Scientist: The target is shikimate kinase from a Spirochaetaceae bacterium: MNIEAPRVYIMGIKHSGKSTIGAMLARHVGGAFIDLDDVILQRFSSNRRGLLTSVREVYRTLGPQGFAQIEAEAARQVSAYPVQHKGVQIVALGGGTIENQRAMNCLNASGVFLYLVQQEQVLYRRIIQGGVPPFLDSADPEASFHELFLRRDALYRQRADCVVDISNKNLAESLTAVIQSLER

The starting minibinder is: DDADRRRAAAEAERLVRERHGADVFYSMALFARDGDDEFYVVRVWWLPDPDDDDEPPRSALFRIPAR

In silico complex, binder last:
Amino acid sequence: MNIEAPRVYIMGIKHSGKSTIGAMLARHVGGAFIDLDDVILQRFSSNRRGLLTSVREVYRTLGPQGFAQIEAEAARQVSAYPVQHKGVQIVALGGGTIENQRAMNCLNASGVFLYLVQQEQVLYRRIIQGGVPPFLDSADPEASFHELFLRRDALYRQRADCVVDISNKNLAESLTAVIQSLER
Amino acid sequence: DDADRRRAAAEAERLVRERHGADVFYSMALFARDGDDEFYVVRVWWLPDPDDDDEPPRSALFRIPAR
């Protein structure tokens, strides 16, 4: 990755591998990676006098509108980091960040967007392993997830500057595909 | 400051190595303040089995006091 390249924002549904690929890419290029979810947790912890929680718990605590607000604040924070020298080159976004217009307003001018594509069934299985998340309908979580997947897949594809399909790839193959896509 | 951030990251990495015997490949520390309580939110990534391409990396989150 060229040191003068724009910042890369990695999009995808939760458990698509964004954070892992971002961390590995940062190690590969000798750069820095931040997960927006961790910025959300950092901001929540600073303002709440609380234990660290998952962003699932932040969402449960603040509700949809409160989560959207803290997410937009986190996006503004990461968009302000330098890109070059001692900056942050790679940022993984939350699965729902694409639907947060205030967050996207901060991010749109500050980098390129990469969509990591993973099979719906694989994503569903991974997400459910931690119990049905609060953003899915607990009465019919699979149907709820299907609708979310279709909506977000379309939004990611509409915004993406690069699309990388990592279905049926192991981690090394996925990282190679991402690097090749960014070098074009 | 950068030195304290690096110390906090190193401490979190050490905890992962002690708990999991793990090959840590990345960490990131973010400074946070809650009243008088200053600390870092640190995420550490590791490979549970670096020779198994099919086993996914894992991560854990730590709260490390600032100095």

Every structure and binding outcome here is computed, and none is measured.

Round one is W45T, replacing a binder tryptophan on strand 2 that rests against target A23 and F33. What happens?

Colleague: Predicted affinity decreases sharply, and the binder can no longer be placed reliably. Threonine is probably too small to cover that hydrophobic patch. The starting design remains our template, the best so far.

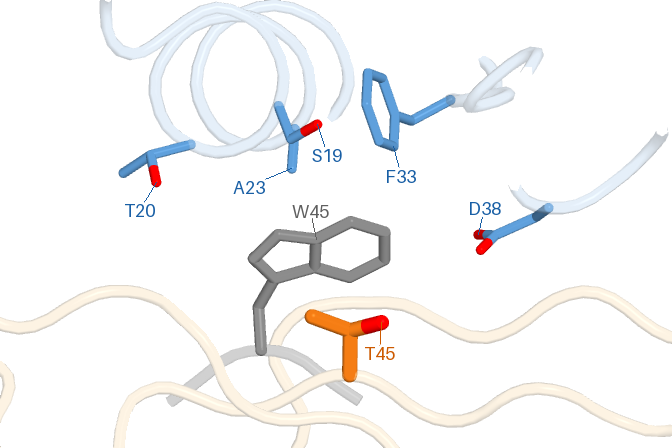
W45T near target A23 and F33, with the old side chain gray, the new one orange and target residues blue. These views use one predicted model apiece and draw its polar contacts as dashes; the text counts only contacts that most of the models share.

Scientist: Round two is R63I, on strand 3. The arginine hydrogen-bonds to the backbone of target G50.

Colleague: This is computed to be favorable and becomes the template. Isoleucine finds no lasting partner. Binder W45 trades target F33 for T20, and binder V41 loses target L52. These contacts don't explain the gain.

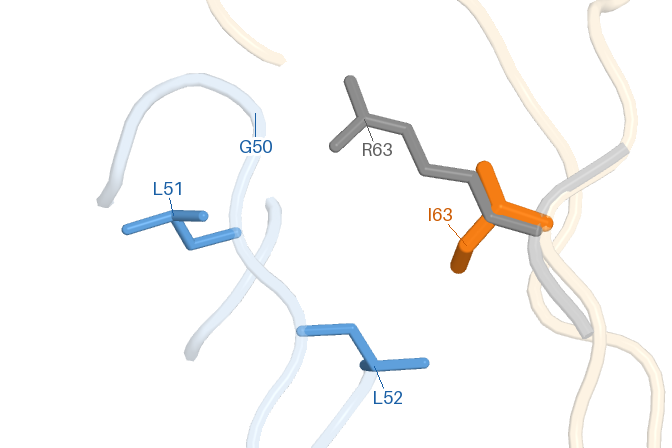
R63I beside target G50, L51 and L52.

Scientist: What about M28S, where the strand 1 methionine lies against target I34?

Colleague: Predicted affinity decreases, so methionine stays. Serine only grazes target F33, although binder F39 gains target L51 and binder W45 regains target F33. A short polar side chain likely leaves the nonpolar I34 uncovered.

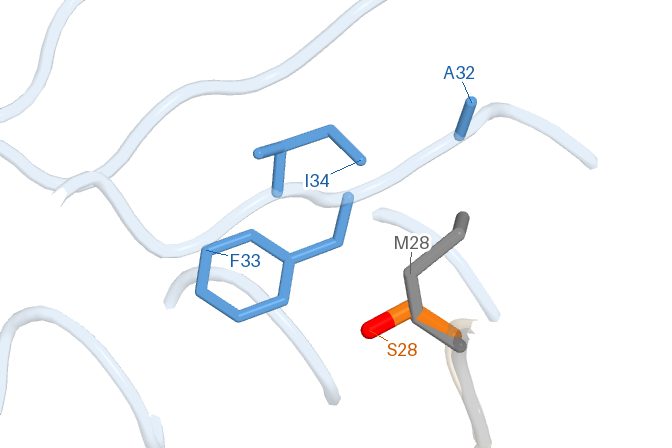
M28S beside target A32, F33 and I34.

Scientist: Round four is M28S+L61M. The methionine covers target I34, while the strand 3 leucine just brushes target D38, L41 and L52.

Colleague: The pair is computed to be strongly unfavorable and is dropped. Serine again gives up I34, the new methionine meets target T53, and binder D34 loses target R48. Since M28S alone costs less, L61M seems to add harm, at least alongside serine.

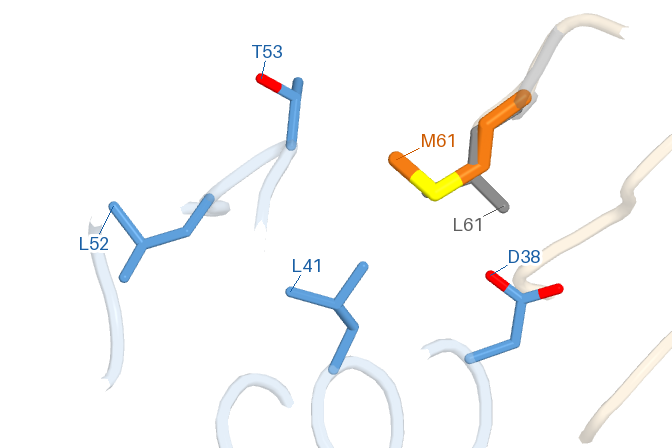
L61M among target D38, L41, L52 and T53.

Scientist: Next is V41L, on strand 2, where the valine touches target Q42.

Colleague: Predicted affinity increases, and the substitution joins R63I in the template. The leucine keeps Q42 and also reaches the target's own L41. Its extra carbon plausibly fills space that valine leaves open.

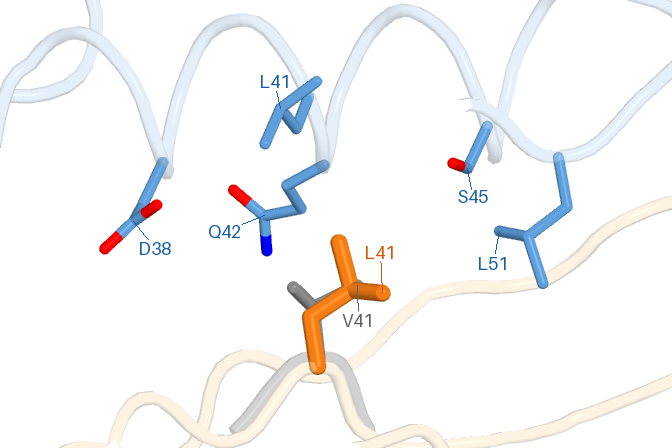
Binder V41L near target L41, Q42 and S45.

Scientist: How does L30K fare? That strand 1 leucine sits against target D38, V39 and Q42.

Colleague: It is computed to be highly unfavorable, so we keep leucine. No dependable binding arrangement emerges. Despite the acidic D38 nearby, the site probably needs nonpolar packing, and partly burying a charge is costly.

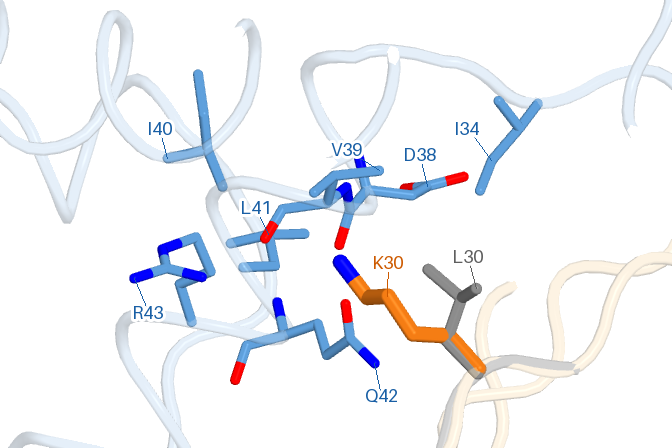
L30K laid onto the earlier design's pose, near target D38, V39 and Q42.

Scientist: Round seven is W45Y+P57A. The tryptophan now contacts target A23, and the loop proline contacts target T20 and L171.

Colleague: Predicted affinity increases, and both enter the template. Tyrosine lies against target S19 and F33. Alanine touches target T20 and hydrogen-bonds to it through its own backbone, while binder D53 engages target N170 and L171. Replacing proline frees a backbone NH, which may help, and tyrosine preserves an aromatic face, but neither substitution can be credited separately.

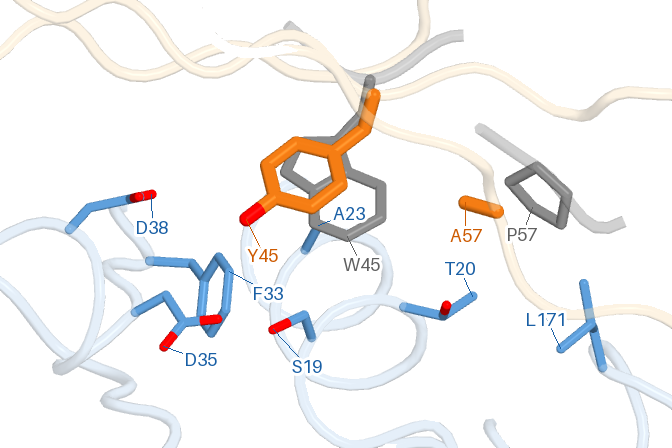
W45Y+P57A near target S19, T20, F33 and L171.

Scientist: Then comes D53L. This loop aspartate touches target N170 and shares a backbone-to-backbone hydrogen bond with target L171.

Colleague: Predicted affinity is about the same, and the template stands. Leucine keeps both interactions, and binder Y45 adds target A23. A bond between backbones presumably has little need of the acidic side chain.

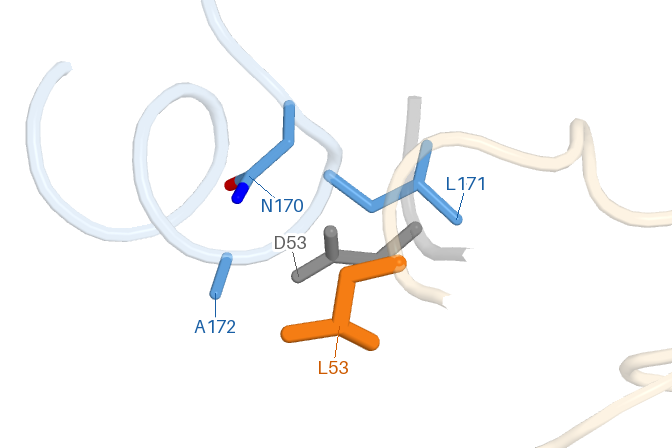
D53L beside target N170, L171 and A172.

Scientist: And I63K? In the current template, that strand 3 isoleucine leans on target L51.

Colleague: It is computed to be neutral, so isoleucine stays. Lysine also reaches L51, probably with its hydrocarbon stem. Binder D34 gains target R49 and G50, perhaps offsetting contacts lost by binder F39 and L61. Removing positive charge is therefore unlikely to explain the earlier R63I gain.

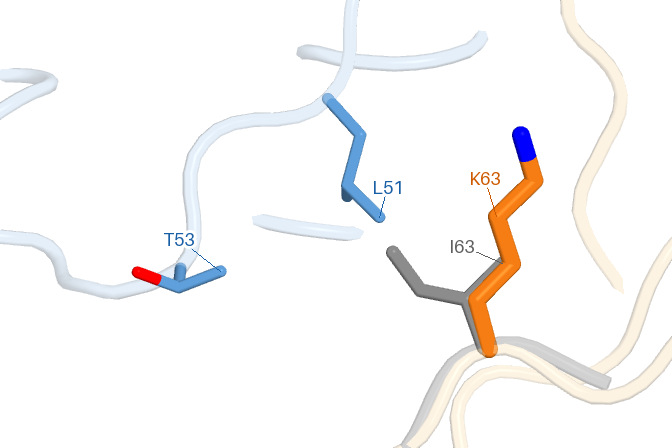
I63K beside target L51 and T53.

Scientist: Round ten is D53P, replacing the aspartate that meets target N170 and bonds to the L171 backbone.

Colleague: Predicted affinity hardly moves, and the template is unchanged. Proline keeps N170 but loses the L171 bond, consistent with its missing NH. The bond from binder A57 to target T20 also disappears, so neither seems essential.

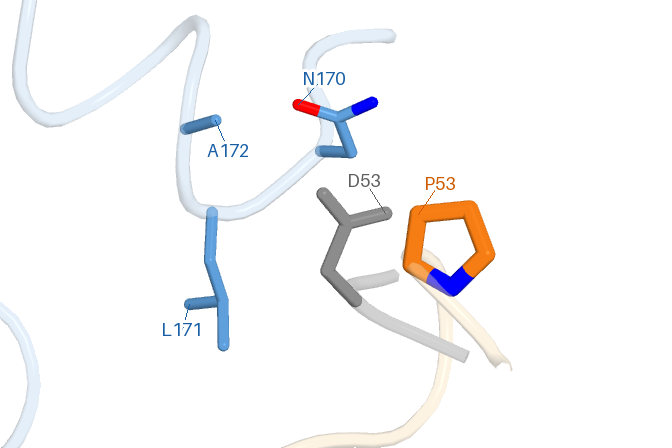
D53P near target N170, L171 and A172.

Scientist: What follows from L41K+D54Q? The binder's leucine contacts target L41 and Q42, and its loop aspartate only skims target R126 and N170.

Colleague: Predicted affinity decreases steeply, and neither is kept. Lysine hydrogen-bonds to target S45 and the backbones of target L41 and L52. Glutamine touches N170 and bonds through its backbone to R126, which also forms a salt bridge with binder E55. These polar links may fail to repay the lost hydrophobic packing, though either substitution could be responsible.

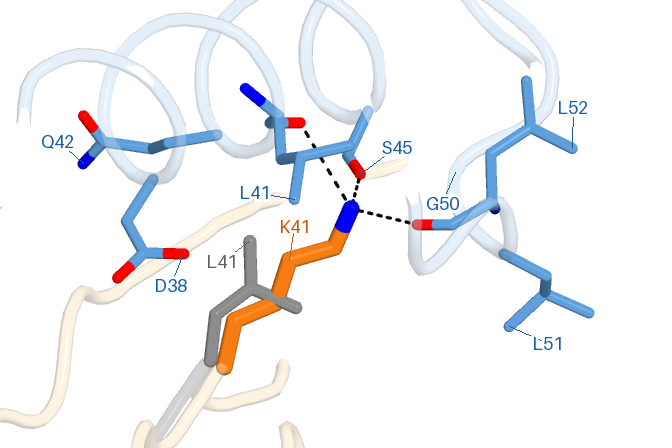
Binder L41K among target L41, Q42, S45 and L52.

Scientist: Round twelve is L30I, at the leucine against target D38, V39 and Q42.

Colleague: The swap is computed to be roughly neutral and isn't adopted. Isoleucine keeps D38 and Q42 and exchanges V39 for target I34. Binder R33 gains hydrogen bonds to target S45 and S46, while binder F39 loses S45. Considering L30K, nonpolar character appears to matter more than branching.

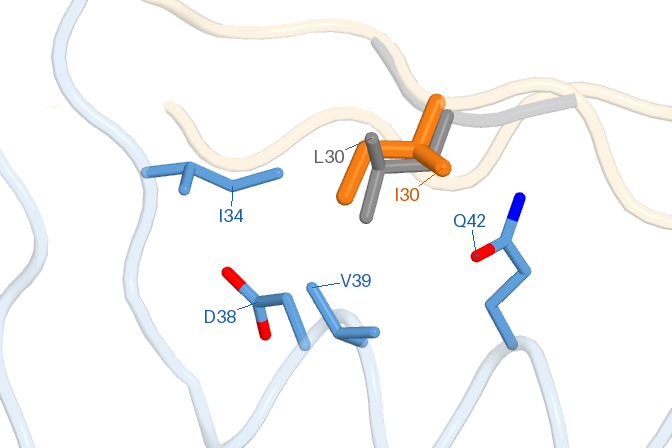
L30I among target I34, D38, V39 and Q42.

Scientist: What does D53A do to the loop's contacts with target N170 and L171?

Colleague: Predicted affinity holds steady, as does the template. Alanine preserves both the packing and the backbone bond, suggesting that a methyl group is enough here.

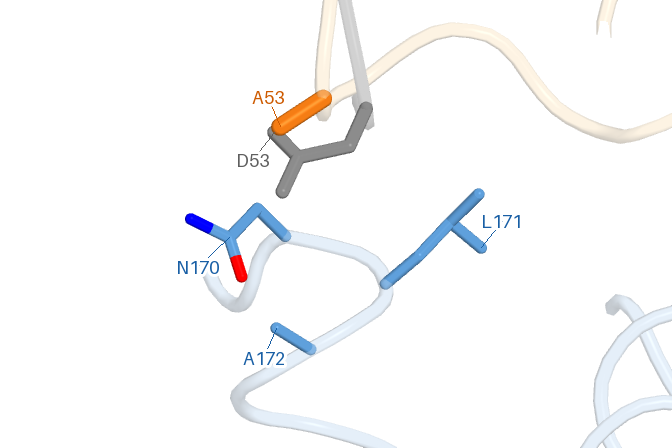
D53A beside target N170, L171 and A172.

Scientist: Next is F31L, on strand 1. The phenylalanine's backbone hydrogen-bonds to target Q42.

Colleague: There is no appreciable change in predicted affinity, so phenylalanine remains. Leucine keeps the bond, binder A32 gains Q42, and binder R33 forms a backbone bond with target S46. The ring apparently contributes little to the interface.

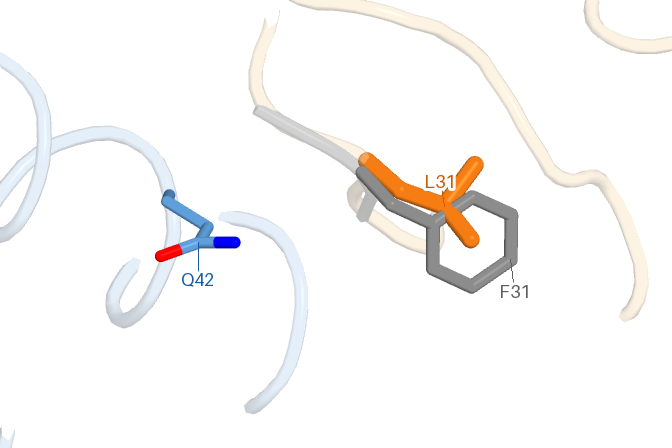
F31L beside target Q42.

Scientist: Round fifteen is D2N, on helix 1, where the aspartate has no persistent contact with the target.

Colleague: It is computed to be neutral and isn't carried forward. Asparagine finds no stable partner either, so this charge probably matters little.

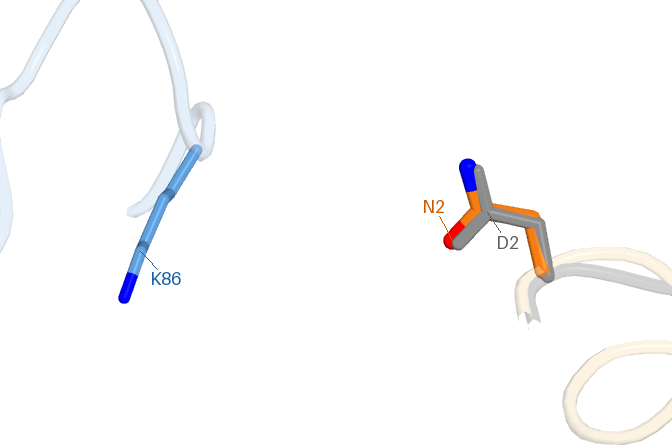
D2N shown with target K86.

Scientist: How about Y45F? The strand 2 tyrosine rests on target S19 and F33.

Colleague: Predicted affinity decreases, and tyrosine is retained. Phenylalanine touches target S19, T20, A23 and F33, and binder Y26 and R33 gain contacts. However, binder L30, F39 and R43 lose packing against target Q42, S45 and D38, respectively. The hydroxyl may help seat the sheet, though no hydrogen-bond partner for it is evident.

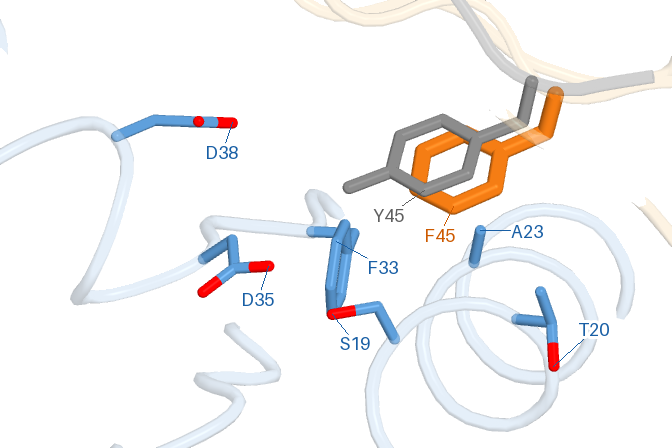
Y45F among target S19, T20, A23 and F33.

Scientist: Round seventeen is L41I, at the binder leucine that meets target L41 and Q42.

Colleague: Predicted affinity stays level, and the template keeps leucine. Isoleucine reaches both partners, which suggests that either nonpolar side chain of this size fills the space.

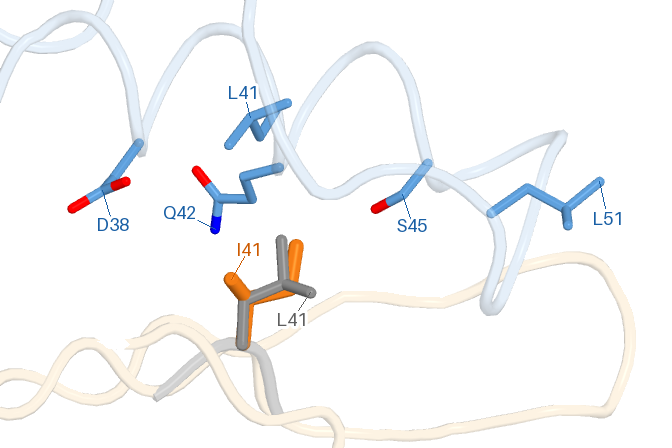
Binder L41I near target L41, Q42 and S45.

Scientist: And D53N, at the loop aspartate contacting target N170 and the L171 backbone?

Colleague: It is computed to be neutral, leaving the template as it is. Asparagine maintains both interactions, again implying that the charge is dispensable.

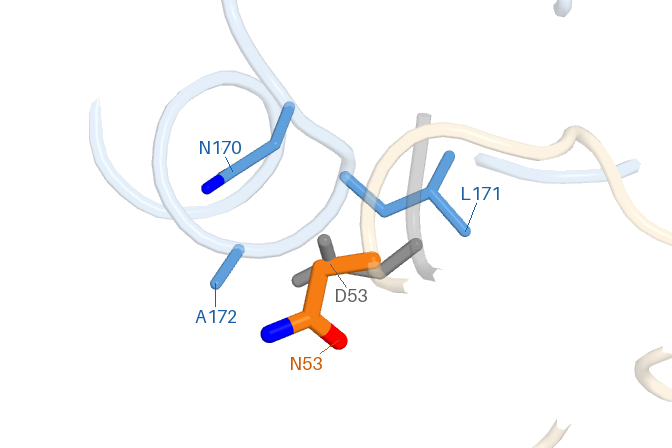
D53N beside target N170, L171 and A172.

Scientist: Which design is best overall?

Colleague: The template carrying V41L+W45Y+P57A+R63I has far higher predicted affinity than the start and a confidently modelled interface: DDADRRRAAAEAERLVRERHGADVFYSMALFARDGDDEFYLVRVYWLPDPDDDDEPARSALFIIPAR

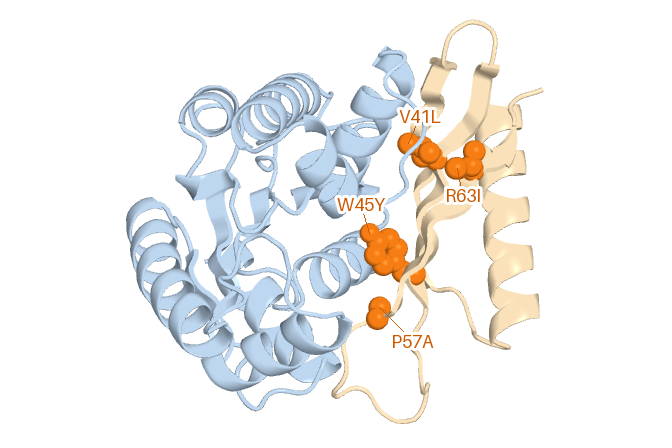
The final complex, with the target pale blue, the binder pale orange and side chains that differ from the start as orange spheres.

Scientist: So what does this target want from a binder?

Colleague: The predictions favor a sheet presenting nonpolar and aromatic side chains. On the binder, that means methionine at 28 against target I34, leucine or isoleucine at 30 against target D38 and Q42, and leucine or isoleucine at 41 against target L41 and Q42. They also favor tyrosine at 45 over target S19 and F33, together with alanine at 57 by target T20. At 63, isoleucine or lysine suits target L51.

Binder F25 and Y26 cover the target helix around A23, and binder R43 forms a salt bridge with target D38, though no round tests them. Binder positions 2, 31 and 53 tolerate the substitutions tried.

The predictions argue against small polar residues at binder 28 or 45, lysine at 30, removing the tyrosine hydroxyl at 45, and the pairs M28S+L61M and L41K+D54Q. They favor preserving well-fitted hydrophobic packing over simply adding contacts or hydrogen bonds.